User: The target is glycine cleavage system H protein from Gloeobacter violaceus: MALEYPEELKYLDSHEYLRVEGDTVVVGVTSYAVDQLGDIVFVSLPEEGDRINRGDSFGSIESVKAVEELYAPLSGTVLSVNTVAVEDPALIGSDPYGDGWLIKVRLADPADELGETMTAEEYRERVEG
The starting binder is a nanobody: QVQLVESGGGMVQPGGSLRLSCAASGFRFKLYGMSWVRRAPGKGPEWVSTISAHGVYRYYADSVKGRFTISRDNAKNTLYLQMNSLKPEDTALYYCARVDLLLGRIRYADHWGQGTQVTVSS

Predicted starting complex, target first:
Amino acid sequence: MALEYPEELKYLDSHEYLRVEGDTVVVGVTSYAVDQLGDIVFVSLPEEGDRINRGDSFGSIESVKAVEELYAPLSGTVLSVNTVAVEDPALIGSDPYGDGWLIKVRLADPADELGETMTAEEYRERVEG
Amino acid sequence: QVQLVESGGGMVQPGGSLRLSCAASGFRFKLYGMSWVRRAPGKGPEWVSTISAHGVYRYYADSVKGRFTISRDNAKNTLYLQMNSLKPEDTALYYCARVDLLLGRIRYADHWGQGTQVTVSS
Repeated sequence: MALEYPEELKYLDSHEYLRVEGDTVVVGVTSYAVDQLGDIVFVSLPEEGDRINRGDSFGSIESVKAVEELYAPLSGTVLSVNTVAVEDPALIGSDPYGDGWLIKVRLADPADELGETMTAEEYRERVEG
Repeated sequence: QVQLVESGGGMVQPGGSLRLSCAASGFRFKLYGMSWVRRAPGKGPEWVSTISAHGVYRYYADSVKGRFTISRDNAKNTLYLQMNSLKPEDTALYYCARVDLLLGRIRYADHWGQGTQVTVSS
């Protein structure tokens, strides 16, 4: 069964996606990451107003297989956190590109932060070979 | 064919510096995370450092933190390791490897280079 990689998103080799809307982005995990993680049972996310810095942990995601740190793919200020997903982490696995988003961030430097992402075509090549 | 070719090794005195390079070809370098791994005489492989495809995630073994810096130049398909304040225990054959990441976790390496020798002795 082929996994979906929406064309409008930007992707990272660590398997996060970015939905870019001007100087803000929605961060989530891809369908490939969900497939690799297995059942998601817990997620810890920052709070609105928190500053996150590229490369630092902003939270964690726990599946039946492992606990993984969520590292900030970009720097900025957290505008919104998906509290529905915190209360129901399975949503991340069942609807990763829709209701399963994680955080929304206002970027400190959009040009710098977004120039090193993959298109859906590049990401598909990376994960499918 | 995926090819990874390390260079920049050599002999250096304790406290010295070296910069290792890894030239990549045969794949789209910018789509992959990369690692440095070393093998000291008589020992098994020891992970040194990892960098994500776009360079955002950079990880180091405790034994090298603050002394080594991993970087990459995706336009030149080249991975680097800047090694400062070298110690005799850093003596090893250094390999670059293509790796798979899952969020913050390194899952495996699927291709390796031939290695470049670093010798730190007085």
Where do they meet?

Expert: The complexes are computed models, so every structure and outcome here is a prediction, not a measurement. Numbering is sequential along each chain, with no antibody scheme. The binder's CDR1 lies against the target helix bearing Glu122, Glu125 and Arg126. CDR2 covers the target loops around Asp13, Arg54, Pro73 and Glu116, while CDR3 reaches the target's Ser14, His15 and helical Ala33, Gln36 and Leu37. Each mutant is compared with the template, the best design up to that point.

User: What does V56I+D100E do to the starting binder?

Expert: Predicted binding is improved, and this mutant becomes the template. In CDR2, Ile56 rests on target Arg54 and Pro73, as valine does. In CDR3, Glu100 keeps aspartate's salt bridge to target Arg126 and adds a hydrogen bond to target His15. That bond may help, but the two substitutions are not separated here.

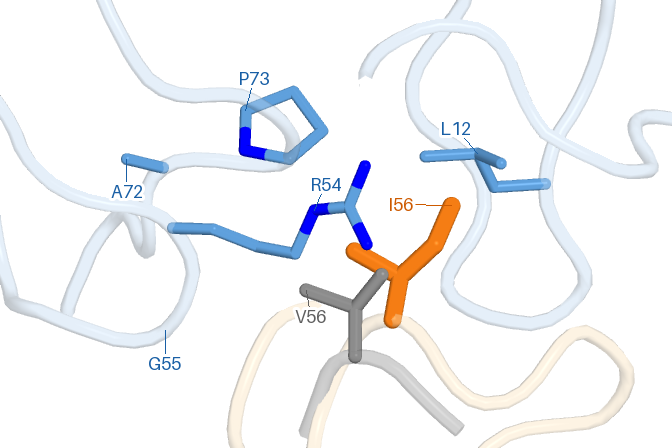
V56I beside target Leu12, Arg54 and Pro73, with the old side chain gray, the new one orange and target residues blue. The close-ups each come from a single predicted structure, whose polar contacts are dashed; the text goes by what most predictions agree on, which may be fewer bonds.

User: And Y32V+I56V+Y59M?

Expert: It is far inferior by the score, with no reliable placement on the target. In the template, binder Tyr32 lies against target Arg126, Ile56 against target Arg54 and Pro73, and Tyr59 against target Tyr71. Removing two aromatic faces may cost too much packing.

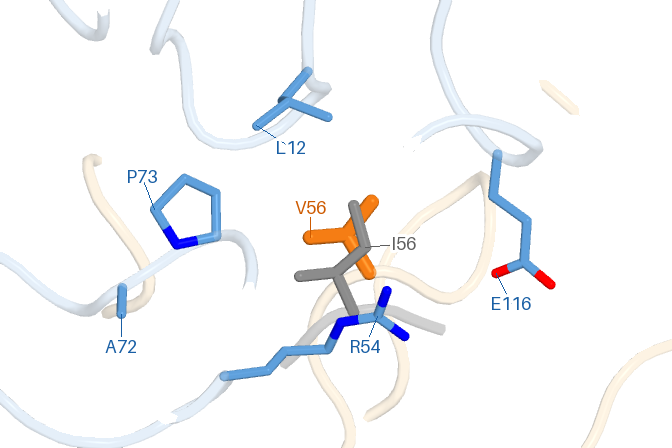
I56V near target Leu12, Arg54 and Pro73.

User: How does A53Y+Y59R+L103H fare?

Expert: It is predicted to be severely damaging, and no convincing complex forms. The template's Ala53 and Leu103 make backbone hydrogen bonds to target Asp13 and Ser14 respectively, and its Tyr59 meets target Tyr71. Crowding at 53, or polar groups replacing packing surfaces at 59 and 103, could be responsible.

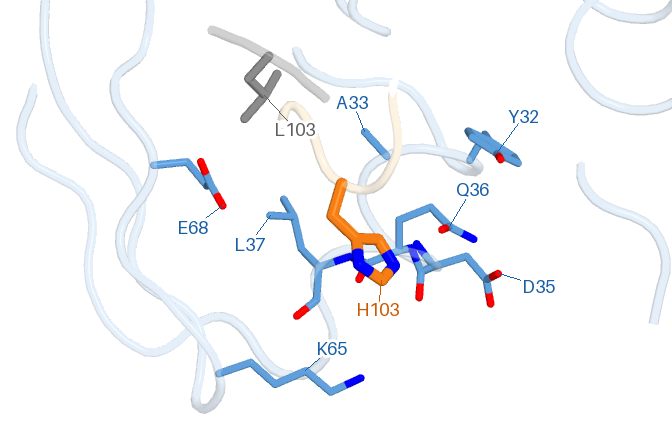
L103H laid onto the template's pose, near target Ala33, Gln36, Leu37 and Glu68.

User: What about E100Y alone?

Expert: Predicted binding is reduced. Tyrosine leans on target Arg126, but glutamate's salt bridge to that residue and its hydrogen bond to target His15 are gone. A carboxylate seems to suit this basic spot better than a neutral ring, and the template keeps Glu100.

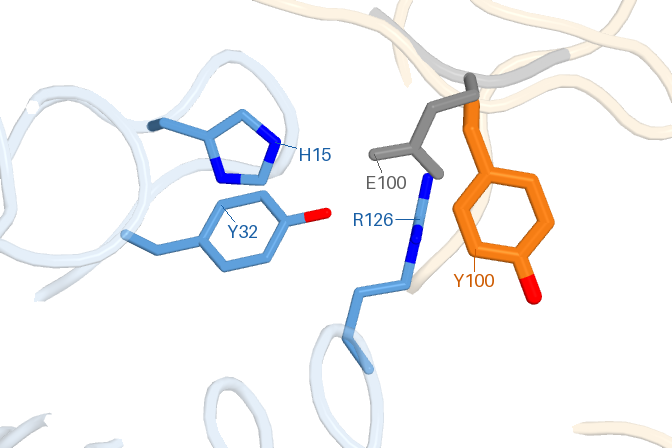
E100Y with target His15, Tyr32 and Arg126.

User: What happens with R28Y+Y32F+S52T?

Expert: The modelled interface deteriorates sharply, leaving the pose uncertain. Tyrosine cannot reproduce the salt bridges from binder Arg28 to target Glu122 and Glu125, a plausible cost. However, binder position 32 also loses a hydroxyl beside target Arg126, and position 52 gains a methyl near target Asp13, so the cause is unresolved.

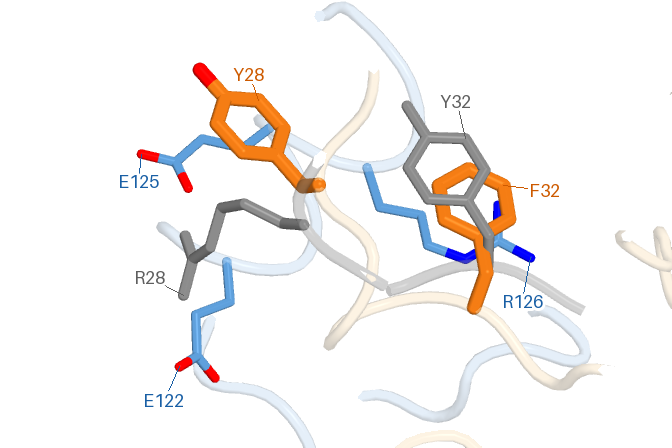
R28Y+Y32F beside target Glu122, Glu125 and Arg126.

User: And G55S, in CDR2?

Expert: It is superior by the score, so Ser55 joins the template. Neither glycine nor serine holds a lasting contact with the target. Binder Arg28 gains packing against target Glu125, but the contacts offer no direct explanation.

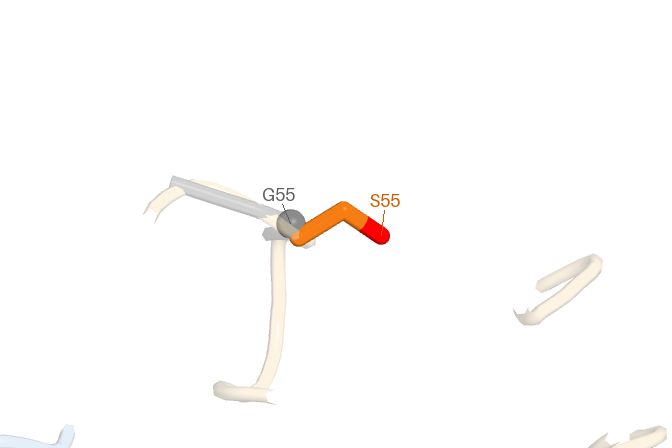
G55S, with no target residue close enough to draw.

User: What does S52I+R107K do?

Expert: Predicted binding is greatly reduced. In CDR3, Lys107 preserves arginine's hydrogen bond to target Gln36. Binder Ile52, like serine, only grazes target Asp13, and also brushes target Ser14. Nearby, binder Ile56 loses target Leu12 and Pro73, and binder Tyr57 loses target Ser14. Bulk at 52 may displace CDR2, though lysine could contribute.

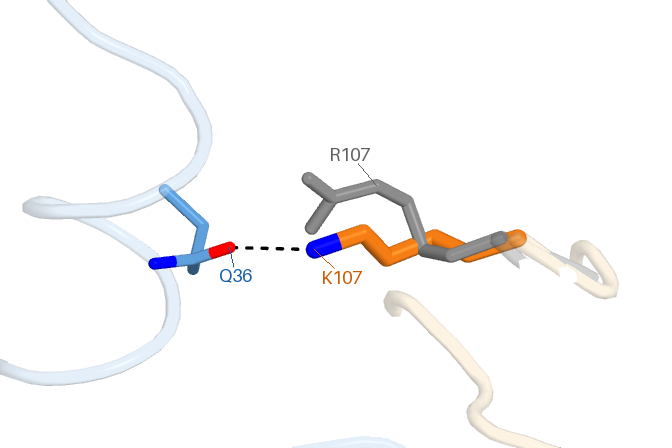
R107K beside target Gln36.

User: What about I56V by itself?

Expert: It is predicted to be tolerated, with essentially no change, and the template retains Ile56. Isoleucine touches target Leu12, Arg54, Pro73 and Glu116, whereas valine keeps just Arg54 and Pro73. The extra reach apparently adds little.

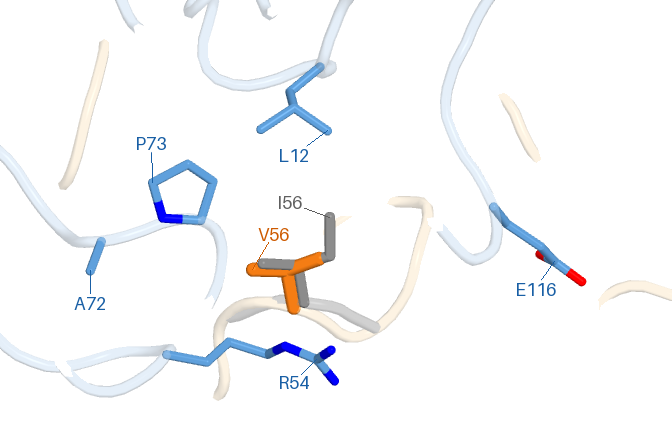
I56V among target Leu12, Arg54, Pro73 and Glu116.

User: And Y32W+G33K, in CDR1?

Expert: The modelled interface deteriorates badly. Binder Trp32 still lies on target Arg126, and Lys33 trades glycine's backbone hydrogen bond to target Asp13 for a salt bridge. The pose shifts: binder Ser52 and Ala53 now bond to target Glu116, Ala53 leaves target Asp13, and binder Lys30 loses target Glu122. The larger side chains may not fit the original arrangement.

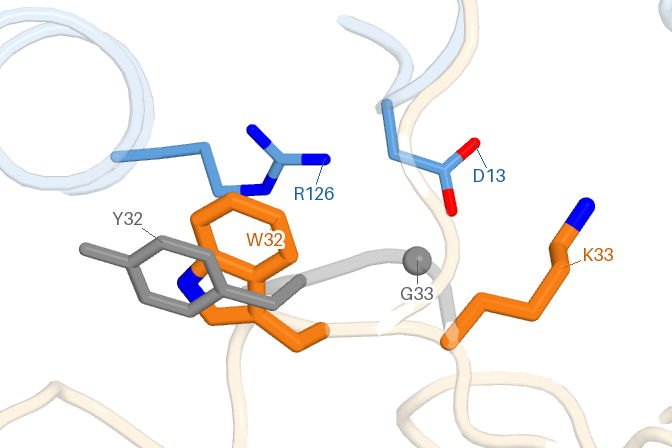
Y32W+G33K with target Asp13 and Arg126.

User: How does I56T+V99Y+L101H compare?

Expert: It is much inferior by the score and yields no trustworthy pose. Threonine brings a hydroxyl to the patch around target Leu12 and Pro73. In the template's CDR3, Val99 scarcely reaches target Arg126, while Leu101 rests on target Ser14 and bonds through its backbone to target His15. Rings at these positions might distort the loop.

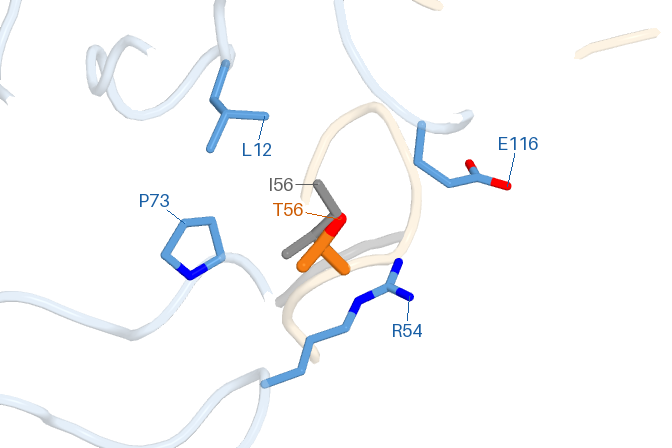
I56T laid onto the template's pose, near target Leu12, Arg54, Pro73 and Glu116.

User: What about H54G?

Expert: It is predicted to be advantageous and is carried forward. Binder His54 lies against target Glu116, Thr117 and Met118, while glycine only skims Glu116. Meanwhile, binder Tyr57 gains contact with target Leu12. Glycine's small size or backbone freedom may let CDR2 settle more comfortably, despite the lost packing.

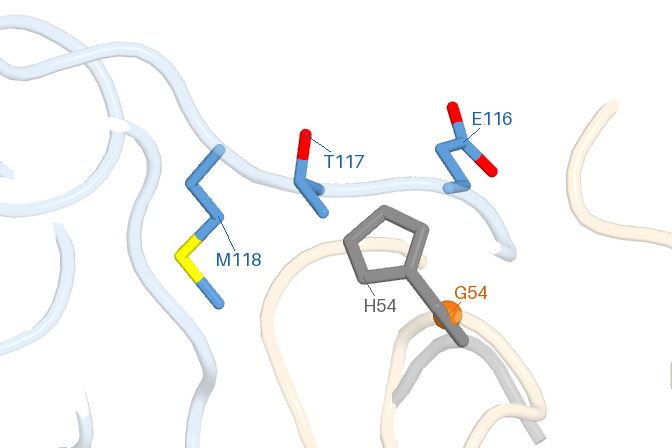
H54G beside target Glu116, Thr117 and Met118.

User: And L31V+Y57L?

Expert: Predicted binding is strongly reduced. Binder Val31 retains target Met118 and Arg126 but loses leucine's contacts with Glu122 and Glu125. Binder Tyr57 spreads over target Leu12, Glu16, Gly55 and Tyr71 through Pro73, hydrogen bonding to Glu16 and the Tyr71 backbone. Leucine, lacking both ring and hydroxyl, makes only glancing contact. Both losses plausibly matter.

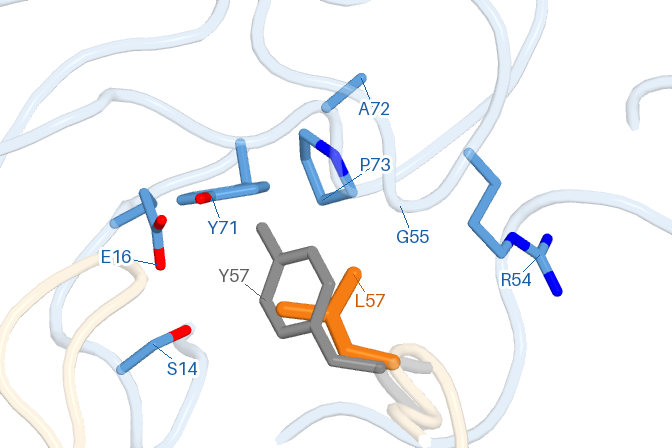
Y57L with target Glu16, Gly55, Tyr71 and Pro73.

User: What does L102V+R107Y do in CDR3?

Expert: It is predicted to be highly damaging. Binder Leu102 sits against target Ala33, Gln36 and Leu37, whereas the shorter valine meets target His15 instead. Binder Tyr107 gives up arginine's hydrogen bond to target Gln36 and merely brushes target Glu68. Together they seem to detach CDR3 from that helix.

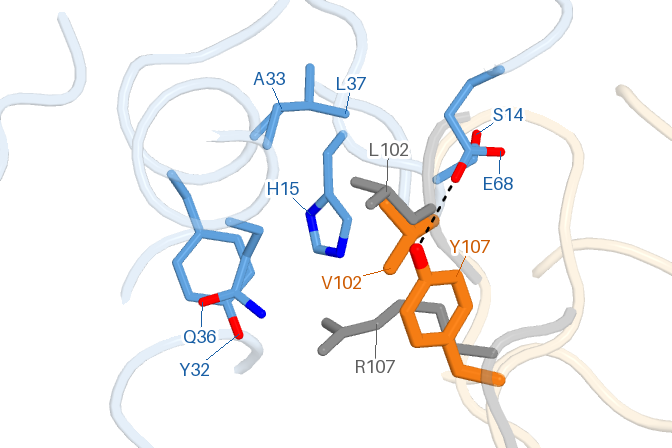
L102V+R107Y near target His15, Ala33, Gln36, Leu37 and Glu68.

User: How about L31Y+G54Y+E100L?

Expert: It is far inferior by the score, without a dependable pose to inspect. Leucine at 100 cannot make glutamate's polar bonds to target His15 and Arg126. The tyrosines add bulk where binder Leu31 meets the target's Glu122 helix and where binder Gly54 approaches target Glu116. Any of these could hurt.

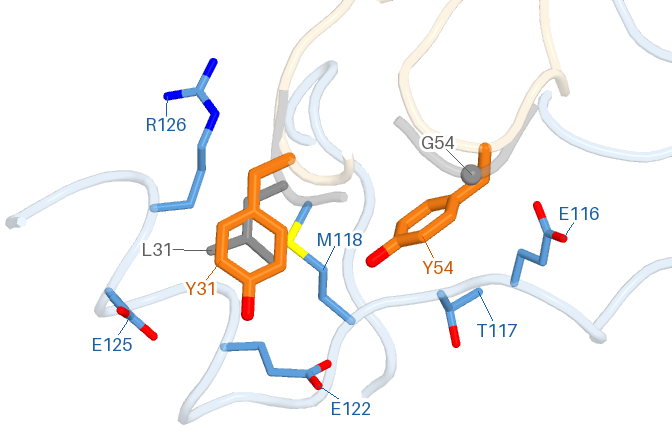
L31Y+G54Y near target Glu116, Met118, Glu122 and Arg126.

User: And I56V+R58I+L102F?

Expert: The modelled interface improves, and all three substitutions enter the template. Binder Phe102 keeps leucine's contacts with target Ala33, Gln36 and Leu37 and extends to His15 and Glu68. Binder Val56 still touches target Leu12 and Pro73, and now meets target Arg54 through a backbone hydrogen bond. Neither residue at 58 engages the target steadily. Elsewhere, binder Arg105 gains target Gly55 and Tyr71, while binder Leu101 loses its bond to target His15. This mutant alone cannot assign credit.

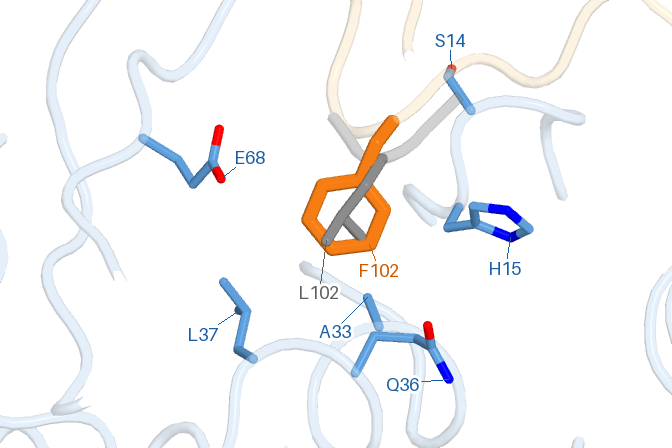
L102F among target His15, Ala33, Gln36, Leu37 and Glu68.

User: What happens with Y57L+E100D?

Expert: Predicted binding is reduced. Binder Asp100 keeps both of glutamate's bonds, to target His15 and Arg126. Binder Leu57 again forfeits tyrosine's broad packing and its hydrogen bonds to target Glu16 and Tyr71. The contacts point toward position 57, although it is not changed alone.

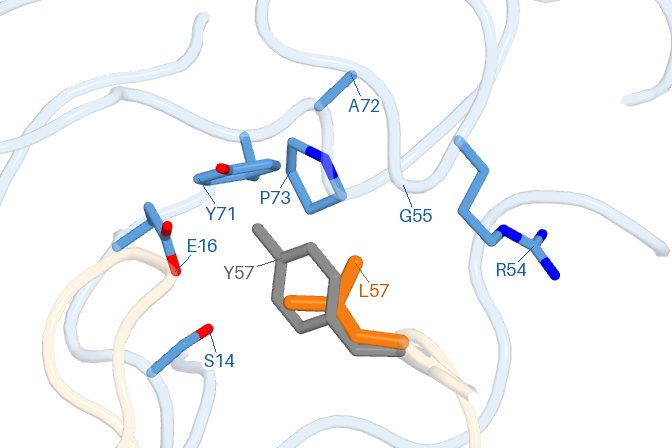
Y57L beside target Ser14, Glu16, Tyr71 and Pro73.

User: And F102L by itself?

Expert: It is inferior by the score, so the template keeps Phe102. Leucine retains target His15, Ala33 and Leu37 but loses Gln36 and Glu68. Binder Arg105 also swaps its bond to target Gly55 for a salt bridge with target Glu68. This isolates a benefit of phenylalanine, probably because its ring covers the patch more fully.

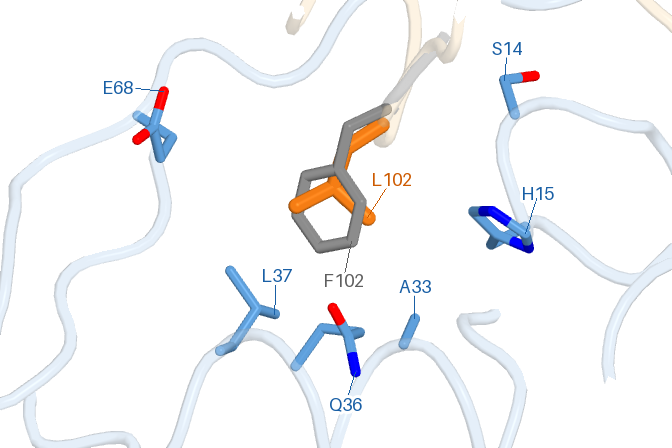
F102L with target His15, Ala33, Gln36, Leu37 and Glu68.

User: What about F102L+G104I?

Expert: It is predicted to be very damaging, and no credible pose emerges. Binder Gly104 lightly touches target Ser14, Glu16 and Tyr71. Since F102L alone costs less, isoleucine likely adds harm, perhaps by crowding those residues or restricting the CDR3 backbone.

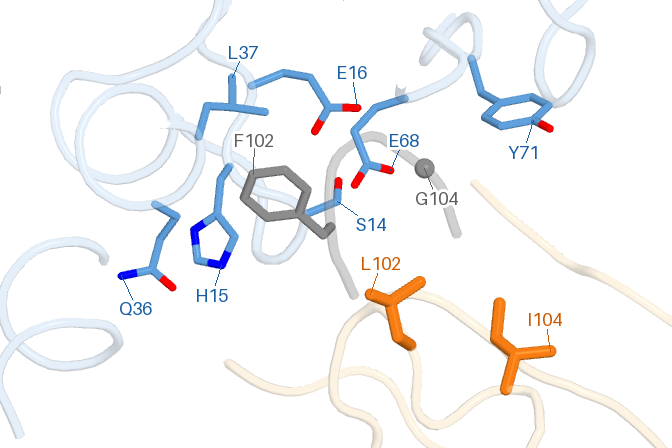
F102L+G104I laid onto the template's pose, near target Ser14, Glu16, Leu37 and Tyr71.

User: Which design ranks highest overall?

Expert: The one carrying H54G+G55S+R58I+D100E+L102F, with position 56 back at valine. It is far superior to the start by the score, and its interface is modelled with confidence.

Its sequence is: QVQLVESGGGMVQPGGSLRLSCAASGFRFKLYGMSWVRRAPGKGPEWVSTISAGSVYIYYADSVKGRFTISRDNAKNTLYLQMNSLKPEDTALYYCARVELFLGRIRYADHWGQGTQVTVSS

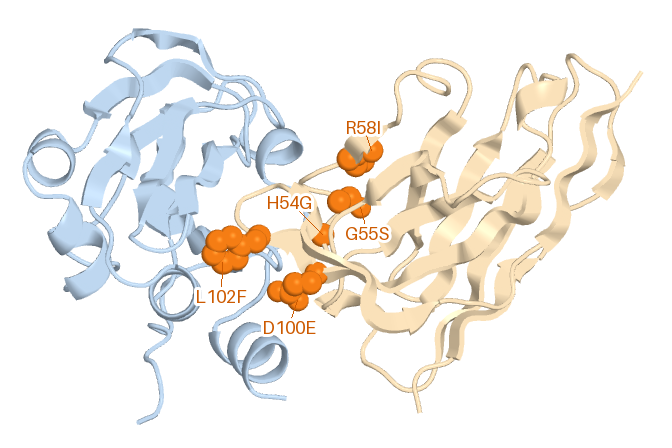
The final complex, with the target pale blue, the binder pale orange and side chains that differ from the start as orange spheres.

User: What does this target want from a binder?

Expert: In CDR1, the predictions favor basic Arg28 and Lys30 facing the target's acidic Glu122 and Glu125 patch, with binder Leu31 and Tyr32 against target Arg126. The binder's small Gly33 and Ala53 offer their backbones to target Asp13.

In CDR2, they favor glycine at 54, serine at 55, valine or isoleucine at 56, and tyrosine at 57, whose ring packs broadly while it bonds to target Glu16. In CDR3, they favor an acid at 100 between target His15 and Arg126, phenylalanine at 102 against the target's Gln36 and Leu37, and a backbone bond from Leu103 to target Ser14.

They argue against a neutral ring at 100, a smaller residue at 102 and bulk at 104. Mutants that enlarge 33, 52 or 53, or trim 31 or 57, also fare poorly, though that evidence comes only from combined substitutions.